An antibody Fv against a pyrrolo-quinoline quinone repeat protein

The starting design is an antibody Fv that sits across several strands and adjoining loops of a pyrrolo-quinoline quinone repeat domain-containing protein, with all six CDRs in contact. The structures described here are models, and every effect on binding comes from calculation rather than experiment.

Target sequence: MVDDTVYVGSYDNSVYALDAVTGMQRWHFETDGGVVSSPAVVDGTVYVGSFDNSVYALDAVTGTQQWRFETHDSVESSPAVVDGTVYIGSNDNYVYALDTATGKQQWCFETDDEVESSPAVVDGTVYVGSHDNSVYALGDGD

Starting design: VH: EVQLVQSGPELKKPGASVKVSCKASGYTFTNYDMNWVRQAPGQGLEWMGWINTATGEPTYADDFKGRFVFSLDTSVSTAYLQISSLKAEDTAVYYCERESISSNWGQGTLVTVSS VL: DIQVTQSPSSLSASVGDRVTITCITSTDVFRQINWYQQKPGKVPKLLISGAKYLQPGVPSRFSGSGSGTDFTLTISSLQPEDVATYYCLQLIGIYYTFGQGTKVEIK

This is the structural model for those sequences.
Amino acid sequence: MVDDTVYVGSYDNSVYALDAVTGMQRWHFETDGGVVSSPAVVDGTVYVGSFDNSVYALDAVTGTQQWRFETHDSVESSPAVVDGTVYIGSNDNYVYALDTATGKQQWCFETDDEVESSPAVVDGTVYVGSHDNSVYALGDGD
Amino acid sequence: EVQLVQSGPELKKPGASVKVSCKASGYTFTNYDMNWVRQAPGQGLEWMGWINTATGEPTYADDFKGRFVFSLDTSVSTAYLQISSLKAEDTAVYYCERESISSNWGQGTLVTVSS
Amino acid sequence: DIQVTQSPSSLSASVGDRVTITCITSTDVFRQINWYQQKPGKVPKLLISGAKYLQPGVPSRFSGSGSGTDFTLTISSLQPEDVATYYCLQLIGIYYTFGQGTKVEIK
């Protein structure tokens, strides 16, 4: 059942869950801005950014909001979810690490320009590009 | 326009209960969590906790675990604060505040507890 | 819980003076600090979110700075309408903490 669902964001401000075989809508969730972020689906939760400046966690079956975290600008970055943490960039120039259960910030890192790229996580290190023409490797400690 | 309209002032005796309401309008109620903040007369702001308006899950600051209960009626976009076994030191203004970068506050509800 | 120490607890300054208010947290809150203004008899209002982001309609004489544990609210040229109590709030994680407030008065 979960394997037969496709999750997609839309410029019509919604996140859609569609049956992969029939294309029929299972649910949708409206945000206050366009959704260009590619949803990440982990452990029955859909994580996605929106042009309304927020990161949303939605129940994968029902589409109901589990939590919302607001940044200071649009979120175009697609989330990476690893070991209970959501990593996502924002056009407010920050990379955010959010707790998957609560959506509350664990840490953030400031770059010099918008963070539109999608993070990749390898061996506890978060790699992310910024419009400041740098790729950052972010890890514990140093 | 985001508005939070709280119930009117309450005068109570020690040992009674009170339920403060906070009716929201102008936005999707379940998309934003609700904070509760206390301010005793002449004192500073004290964060009491918050409730997830989508799930109904409350989180309480340590000093507010027990007699203080957050609840919701999402059908009327309303958050509630109930205080049981009222004490004189519960005399304060109680605010609801929508958790957002734009931050929106209710007008406050004065609860007075006196014998 | 994260302790938040605000200083000074009160100050008195002349119109036109530069005013600084500090907020120190017991642990790193990164930039998860909000600043609020409460004028006498009024409800609190958010001035600054995320340590440095001014709310719409807030005069440009207000600014915020800092990261980690050390944060500052600055009023570059104090005006009569700025008489208020100012609060910082740390909001990292699920438990928030207000500073005790700074009362600002005109001499």
């Amino acid at each position: 059942m979960v394997d037969d669902t496709v999750y997609v964001g839309s410029y019509d401000n919604s996140v859609y869950a569609l049956d992969a075989v029939t294309g029929m809508q299972r649910w949708h969730f409206e945000t206050d801005g366009g959704v260009v972020s590619s949803p990440a689906v982990v452990d029955g939760t859909v994580y996605v950014g929106s042009f309304d400046n927020s990161v949303y966690a939605l129940d994968a079956v029902t589409g109901t909001q589990q939590w919302r975290f607001e940044t200071h600008d649009s979120v175009e970055s697609s989330p990476a979810v690893v070991d209970g943490t959501v990593y996502i960039g924002s056009n407010d120039n920050y990379v955010y690490a959010l707790d998957t259960a609560t959506g509350k910030q664990q840490w953030c890192f400031e770059t010099d320009d918008e963070v539109e790229s999608s993070p990749a996580v390898v061996d506890g290190t978060v790699y992310v590009g910024s419009h400041d023409n740098s790729v950052y490797a972010l890890g514990d400690g140093d | 326009e985001v508005q939070l309209v709280q119930s009117g002032p309450e005068l109570k005796k020690p040992g009674a209960s009170v339920k403060v309401s906070c009716k929201a309008s102008g936005y999707t109620f379940t998309n934003y969590d609700m904070n509760w903040v206390r301010q005793a007369p002449g004192q500073g702001l004290e964060w009491m906790g918050w409730i997830n308006t989508a799930t109904g899950e409350p989180t309480y600051a340590d000093d507010f675990k027990g007699r203080f209960v957050f609840s919701l009626d999402t059908s009327v976009s309303t958050a509630y604060l109930q205080i049981s076994s009222l004490k004189a030191e519960d005399t304060a203004v109680y605010y609801c505040e929508r958790e957002s970068i734009s931050s929106n506050w209710g007008q406050g509800t004065l609860v007075t507890v006196s014998s | 819980d994260i302790q938040v120490t605000q200083s000074p607890s009160s100050l008195s300054a002349s119109v036109g003076d530069r005013v600084t208010i500090t907020c120190i947290t017991s642990t790193d809150v990164f930039r998860q600090i909000n600043w609020y203004q409460q004028k006498p008899g009024k409800v609190p209002k958010l001035l600054i979110s995320g340590a440095k982001y001014l709310q719409p309609g807030v005069p440009s004489r207000f600014s915020g700075s800092g990261s980690g544990t050390d944060f500052t609210l600055t009023i570059s040229s104090l005006q009569p309408e700025d008489v208020a109590t100012y609060y910082c709030l740390q909001l990292i994680g699920i438990y928030y903490t207000f500073g005790q407030g700074t009362k600002v008065e005109i001499k």

Residues are numbered sequentially along each chain, not by an antibody scheme. The heavy chain meets target Gln65, Gln66 and Arg68 with CDR-H1 and CDR-H2, and lays CDR-H3 along target Glu70, Thr71 and His72. The light chain also reaches His72, while its CDR-L1 covers target Tyr94, Gln105, Trp107 and Cys108. Both chains converge on target Lys104. Each variant is made from the best design so far, the parent sequence, and compared with it.

Heavy-chain Ile101→Gly, in CDR-H3, is predicted to diminish binding sharply. The isoleucine lies against target Glu70, Thr71 and His72, and its backbone hydrogen-bonds to Glu70. With glycine the Fv cannot be placed reliably, so there are no new contacts to read. Removing the side chain probably both empties that surface and loosens the backbone that makes the bond. Isoleucine stays.

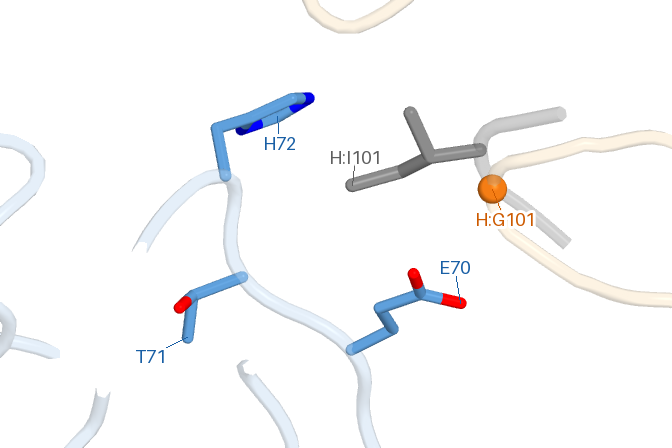
Heavy-chain Ile101→Gly beside target Glu70, Thr71 and His72, with the old side chain gray, the new residue orange and target residues blue. These views use one predicted model apiece and draw its polar contacts as dashes; some don't hold up in repeat predictions, and the text doesn't count them.

Light-chain Ile94→Glu, in CDR-L3, leaves predicted binding about where it was. Glutamate rests against target Thr102 and Lys104 as isoleucine does, without forming a salt bridge to the lysine, and heavy-chain Tyr32 loses its hydrogen bond to target Arg68. The position seems not to need a hydrophobic side chain, but the substitution brings no advantage and is not kept.

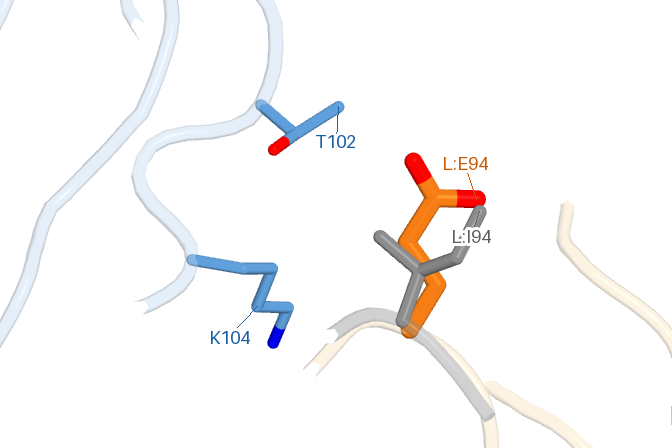
Light-chain Ile94→Glu with target Thr102 and Lys104.

The variant carrying light-chain Ser49→Ala, in the framework just before CDR-L2, is expected to be a much weaker binder. Serine hydrogen-bonds to target His72, and alanine lacks only the hydroxyl that does so. The variant yields no trustworthy model of the complex, but so large a cost for so small a change suggests that this bond helps seat the Fv. The parent sequence keeps its serine.

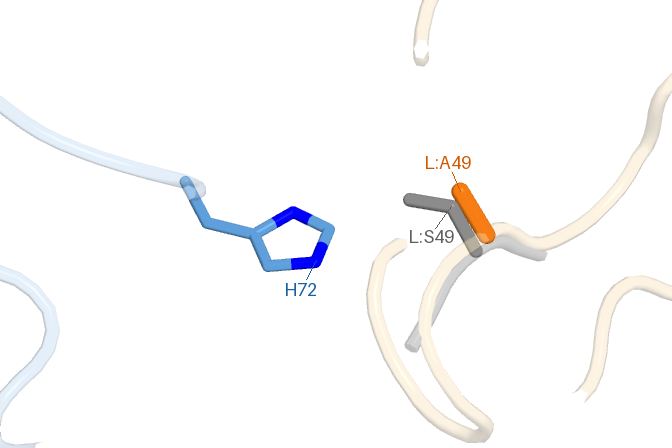
Light-chain Ser49→Ala next to target His72.

Light-chain Tyr53→Ile, in CDR-L2, has no appreciable effect on predicted binding. Both side chains lean on target His72, so an aliphatic surface apparently serves as well as the aromatic ring. Tyrosine is retained.

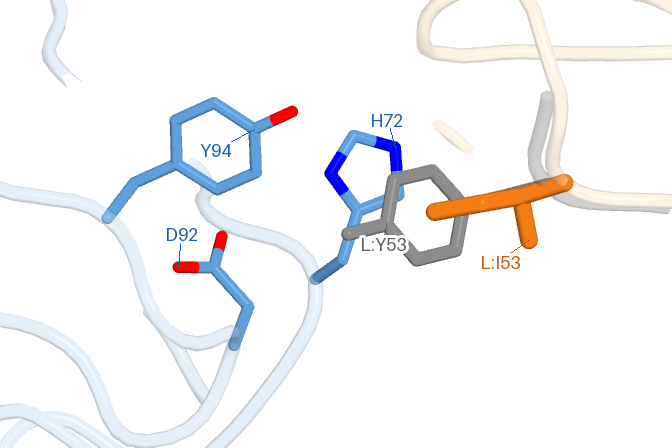
Light-chain Tyr53→Ile with target His72, Asp92 and Tyr94.

In CDR-L1, light-chain Arg31→His is predicted to boost binding. Arginine lies against target Tyr94 and hydrogen-bonds to it. Histidine touches both Tyr94 and Tyr96 of the target and makes its hydrogen bond to Tyr96. A compact polar ring plausibly fits this pair of tyrosines better than a long, flexible cation, and has less freedom to lose on binding. His31 becomes part of the parent sequence.

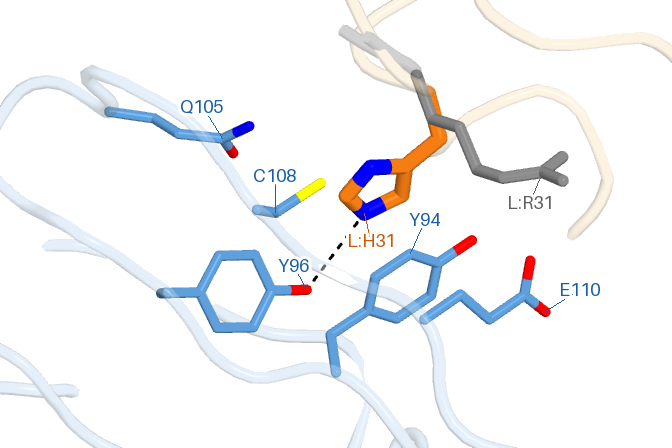
Light-chain Arg31→His among target Tyr94, Tyr96, Gln105, Cys108 and Glu110.

Heavy-chain Ser100→Asp, in CDR-H3, is predicted to destabilize the complex. Where serine offers target Glu70 a hydrogen bond, aspartate puts one carboxylate near another, and neighbouring heavy-chain Ile101 loses touch with target Thr71. Charge repulsion is the likely cause, and the substitution is dropped.

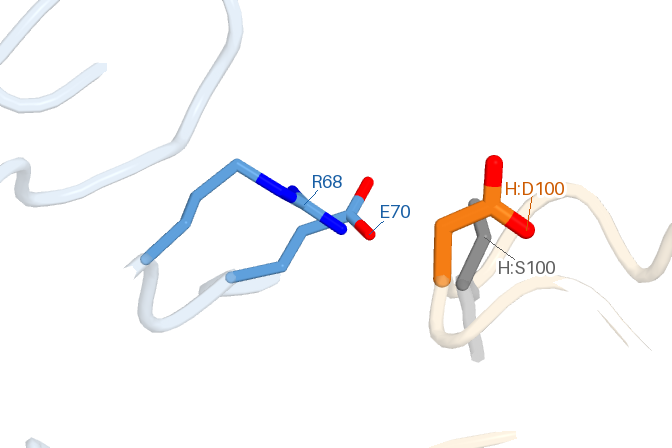
Heavy-chain Ser100→Asp near target Arg68 and Glu70.

Together, light-chain Gly50→Lys in CDR-L2 and Gly93→Thr in CDR-L3 are predicted to diminish binding. Gly50 only grazes target His72, whereas lysine lies against it and hydrogen-bonds to the backbone of target Glu70. Position 93 remains marginal, brushing target Lys104 but no longer Gln105. New contacts appear elsewhere, including hydrogen bonds from heavy-chain Asn31 to the target Glu30 backbone and from light-chain Lys52 to target Tyr94. However, light-chain His31 leaves target Tyr96, and heavy-chain Trp50 leaves target Lys104. The added bulk may shift the Fv away from better contacts, though neither substitution can be blamed alone. Both glycines stay.

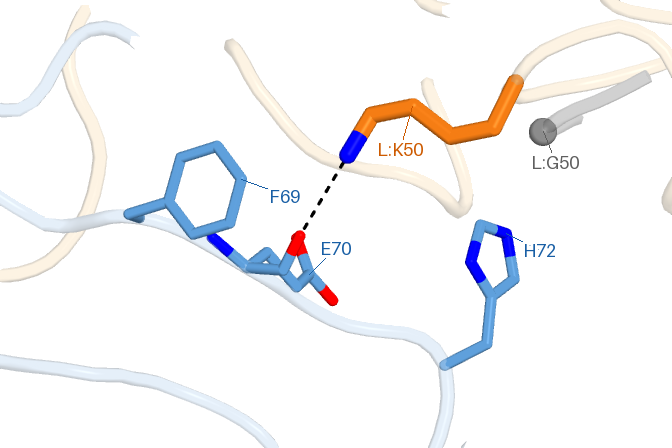
Light-chain Gly50→Lys with target Phe69, Glu70 and His72.

Light-chain Phe30→Arg, in CDR-L1, is predicted to destabilize the complex severely. Phenylalanine covers target Trp107 and Cys108, a largely nonpolar patch well suited to an aromatic ring. No dependable binding geometry emerges with arginine, presumably because its charged group is costly to bury there. The parent sequence is unchanged.

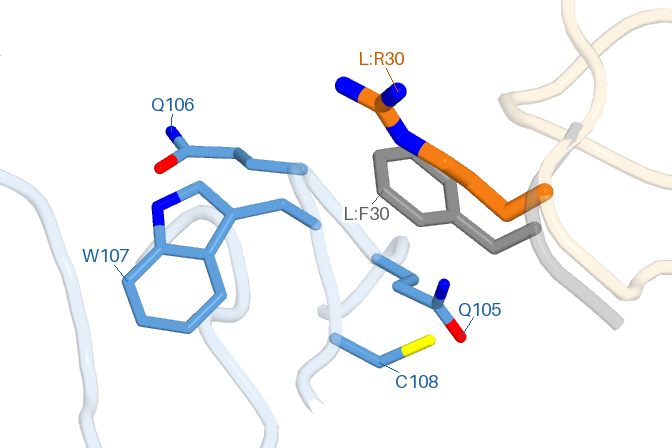
Light-chain Phe30→Arg beside target Gln105, Gln106, Trp107 and Cys108.

With light-chain Tyr53→Arg, the Fv is expected to be a far weaker binder. Arginine keeps the contact with target His72 and also reaches target Asp92, hydrogen-bonding to its backbone, while heavy-chain Ile101 loses contact with target Thr71. These contacts do not explain so large a drop. Since isoleucine was tolerated here, the trouble may be the added positive charge, directly beside light-chain Lys52, rather than the missing ring. The variant is discarded.

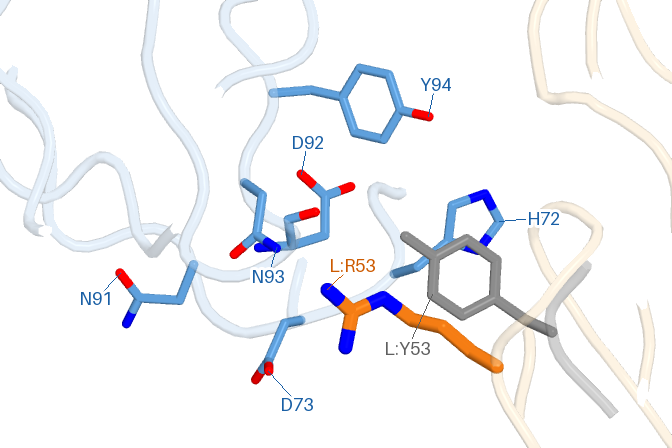
Light-chain Tyr53→Arg with target His72, Asp73, Asp92 and Tyr94.

Light-chain Gln32→Leu, in CDR-L1, is predicted to diminish binding. In the parent sequence this glutamine lies against target Gln105 and hydrogen-bonds to it. Leucine cannot make that bond and scarcely reaches the residue. Light-chain Ile92 also loses contact with Gln105, and light-chain His31 loses its bond to target Tyr96. The amide pairing may hold this corner of the interface in register, and glutamine stays.

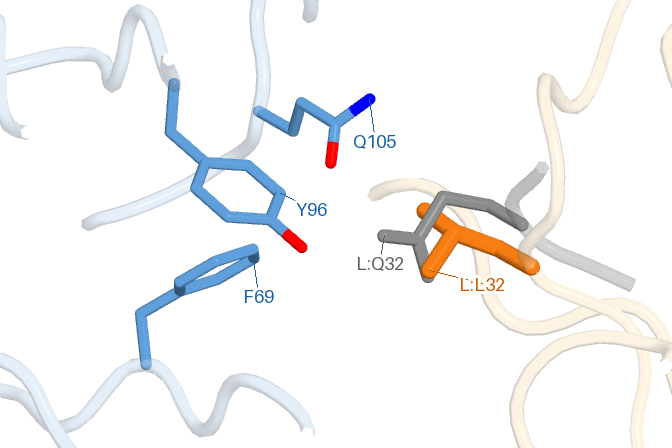
Light-chain Gln32→Leu with target Phe69, Tyr96 and Gln105.

A variant combining heavy-chain Tyr32→Glu in CDR-H1 with light-chain His31→Tyr in CDR-L1 is expected to be a weaker binder. Heavy-chain Tyr32 at this stage hydrogen-bonds to target Asp32 and rests on target Arg68. Glutamate gives up the hydrogen bond but adds a salt bridge to Arg68. On the light chain, the new tyrosine keeps target Tyr94 but trades Tyr96 for Cys108 and Glu110, hydrogen-bonding to the latter. Losing Tyr96, or bringing an acid near Asp32, could outweigh the gains, but the two effects cannot be separated. Neither substitution is kept.

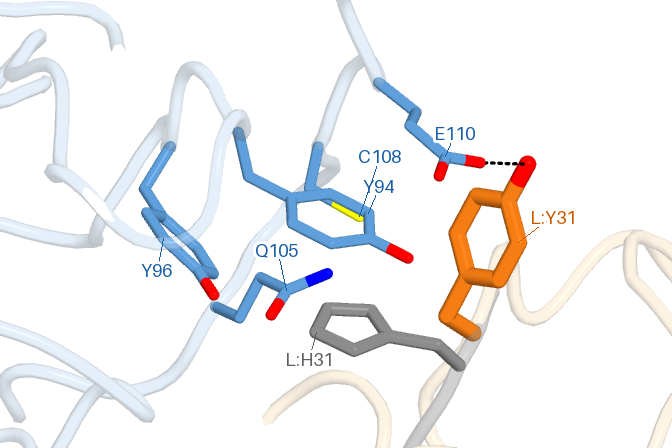
Light-chain His31→Tyr among target Tyr94, Tyr96, Cys108 and Glu110.

Heavy-chain Trp50→Glu in CDR-H2, paired with light-chain Ile92→Leu in CDR-L3, is predicted to stabilize the complex. Tryptophan simply lies against target Lys104, whereas glutamate forms a salt bridge with it. Leucine contacts target Gln105 much as isoleucine does. Some packing is lost, between light-chain Gln32 and target Gln105 and between light-chain Ile94 and target Thr102 and Lys104. The charge pair is the most visible change, but neither substitution is tested alone, so the gain belongs to the pair. Both enter the parent sequence.

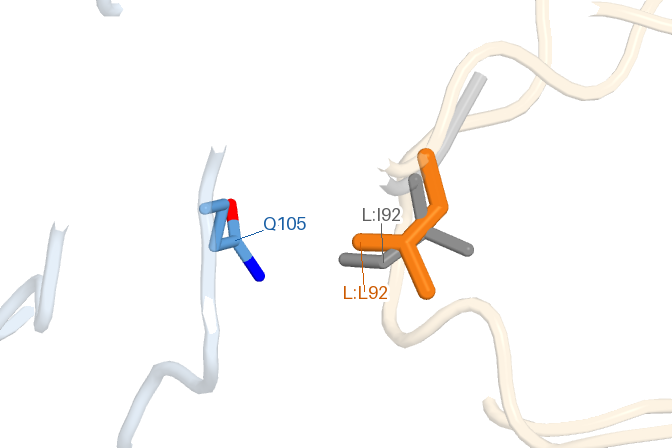
Light-chain Ile92→Leu next to target Gln105.

Heavy-chain Asn31→Arg, in CDR-H1, is expected to give a stronger binder. Asparagine here hydrogen-bonds to the backbone of target Glu30, and its own backbone bonds to target Gln65 and Arg68. Arginine preserves all of this, stretches along target Thr31, Tyr56 and Arg68, and forms a salt bridge with target Asp32. Heavy-chain Tyr32 loses its hydrogen bond to that aspartate, but the extra buried surface and matched charge appear to more than compensate. Arg31 is carried forward.

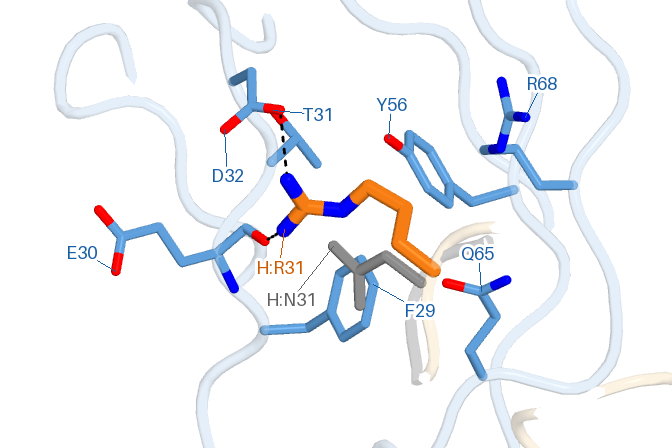
Heavy-chain Asn31→Arg with target Glu30, Thr31, Asp32, Tyr56, Gln65 and Arg68.

Heavy-chain Ile101→Thr is predicted to be about neutral for binding. Threonine keeps the backbone bond to target Glu70 and the packing against Glu70 and His72, losing target Thr71 but adding a side-chain hydrogen bond to Glu70. Set against the glycine result, this suggests that a β-branched side chain suffices, even a partly polar one. The parent sequence retains isoleucine.

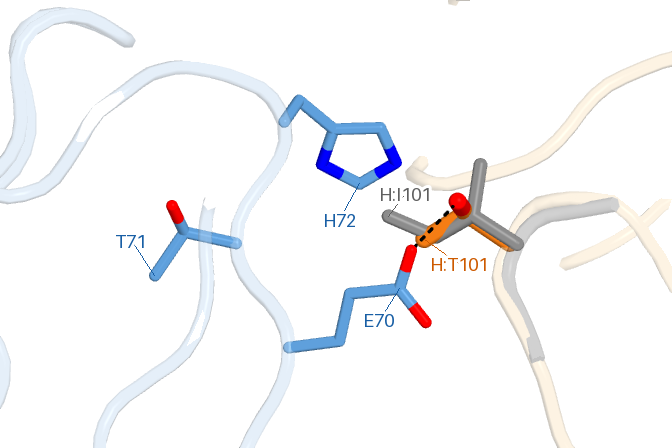
Heavy-chain Ile101→Thr beside target Glu70, Thr71 and His72.

Light-chain Tyr53→Leu leaves the computed stability of the complex essentially unchanged. Leucine takes over the contact with target His72, although light-chain Lys52 loses its salt bridge to target Glu110. As with isoleucine, an uncharged side chain of reasonable bulk seems to be enough. The substitution is not adopted.

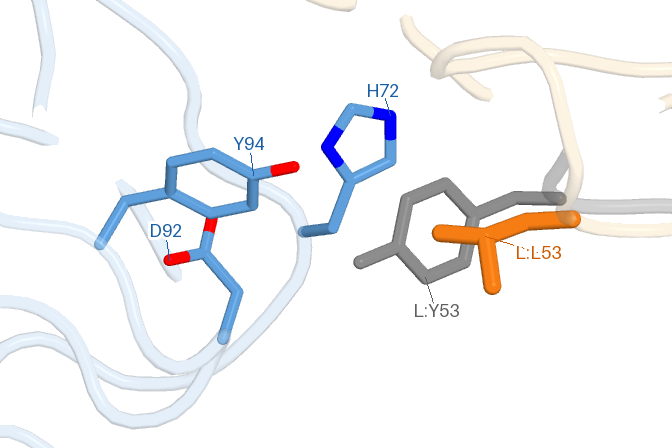
Light-chain Tyr53→Leu with target His72, Asp92 and Tyr94.

Heavy-chain Ser100→Gly is expected to bind about as well as the parent sequence. The hydrogen bond to target Glu70 gives way to a glancing contact, and heavy-chain Glu99 exchanges a backbone bond to target Arg68 for a salt bridge with target Lys104. The serine's bond thus looks dispensable or easily offset, which supports repulsion as the problem with aspartate. Serine remains.

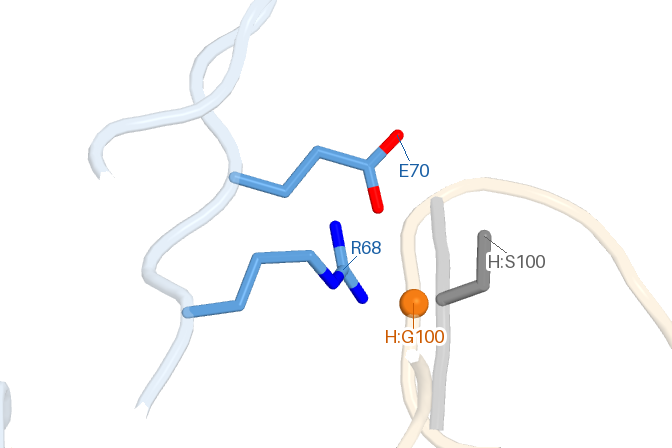
Heavy-chain Ser100→Gly near target Arg68 and Glu70.

Light-chain Phe30→Met and Gly93→Glu, made together, are predicted to diminish binding. Methionine covers target Trp107 and Cys108 as phenylalanine does, and glutamate, like glycine, only skims target Lys104 and Gln105. Heavy-chain Glu99 gains a salt bridge to Lys104, but light-chain His31 loses its hydrogen bond to target Tyr96. A flexible thioether may replace the ring poorly, or position 93 may prefer glycine, and this variant cannot tell us which. Both substitutions are set aside.

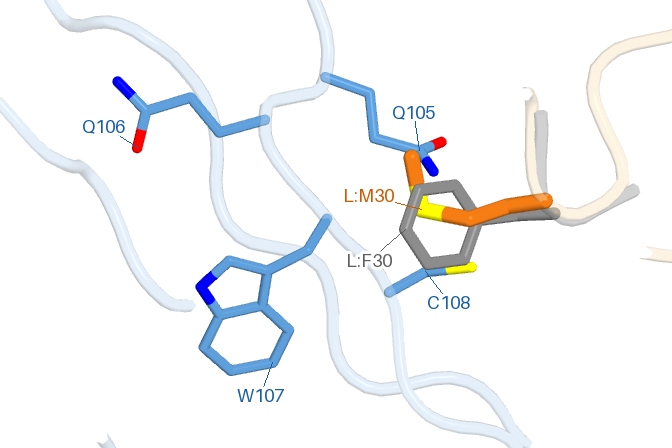
Light-chain Phe30→Met beside target Gln105, Gln106, Trp107 and Cys108.

The best design overall carries heavy-chain Asn31→Arg and Trp50→Glu with light-chain Arg31→His and Ile92→Leu. It is expected to be a much stronger binder than the starting design, and its interface is modelled with confidence.

Final design: VH: EVQLVQSGPELKKPGASVKVSCKASGYTFTRYDMNWVRQAPGQGLEWMGEINTATGEPTYADDFKGRFVFSLDTSVSTAYLQISSLKAEDTAVYYCERESISSNWGQGTLVTVSS VL: DIQVTQSPSSLSASVGDRVTITCITSTDVFHQINWYQQKPGKVPKLLISGAKYLQPGVPSRFSGSGSGTDFTLTISSLQPEDVATYYCLQLLGIYYTFGQGTKVEIK

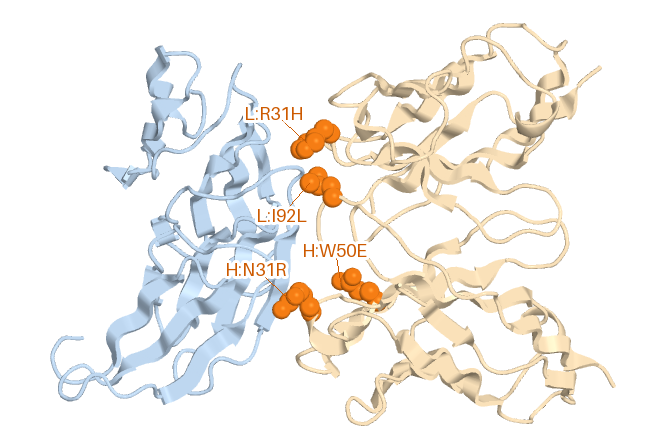
The whole final complex, with the target pale blue, the binder pale orange and the side chains that differ from the start as orange spheres.

For this target, the predictions favor matched charges on the heavy-chain side: arginine at heavy-chain 31 reaching target Asp32, and glutamate at heavy-chain 50 facing target Lys104, the latter supported only in combination with leucine at light-chain 92. In CDR-L1 they favor phenylalanine at 30 over target Trp107 and Cys108, histidine at 31 against target Tyr94 and Tyr96, and glutamine at 32 bonded to target Gln105. Around target Glu70 and His72, the modelled interface depends on the serine hydroxyl at light-chain 49 and on a side chain such as isoleucine or threonine at heavy-chain 101.

There is more latitude at light-chain 53, which accepts tyrosine, isoleucine or leucine, at light-chain 94, which accepts isoleucine or glutamate, and at heavy-chain 100, which accepts serine or glycine. The predictions argue against arginine at light-chain 30 or 53, aspartate beside target Glu70 and glycine at heavy-chain 101. They also suggest caution in replacing the light-chain glycines at 50 and 93, though that evidence comes only from paired substitutions. Added contacts do not by themselves improve predicted binding, so each should be weighed against what it displaces elsewhere.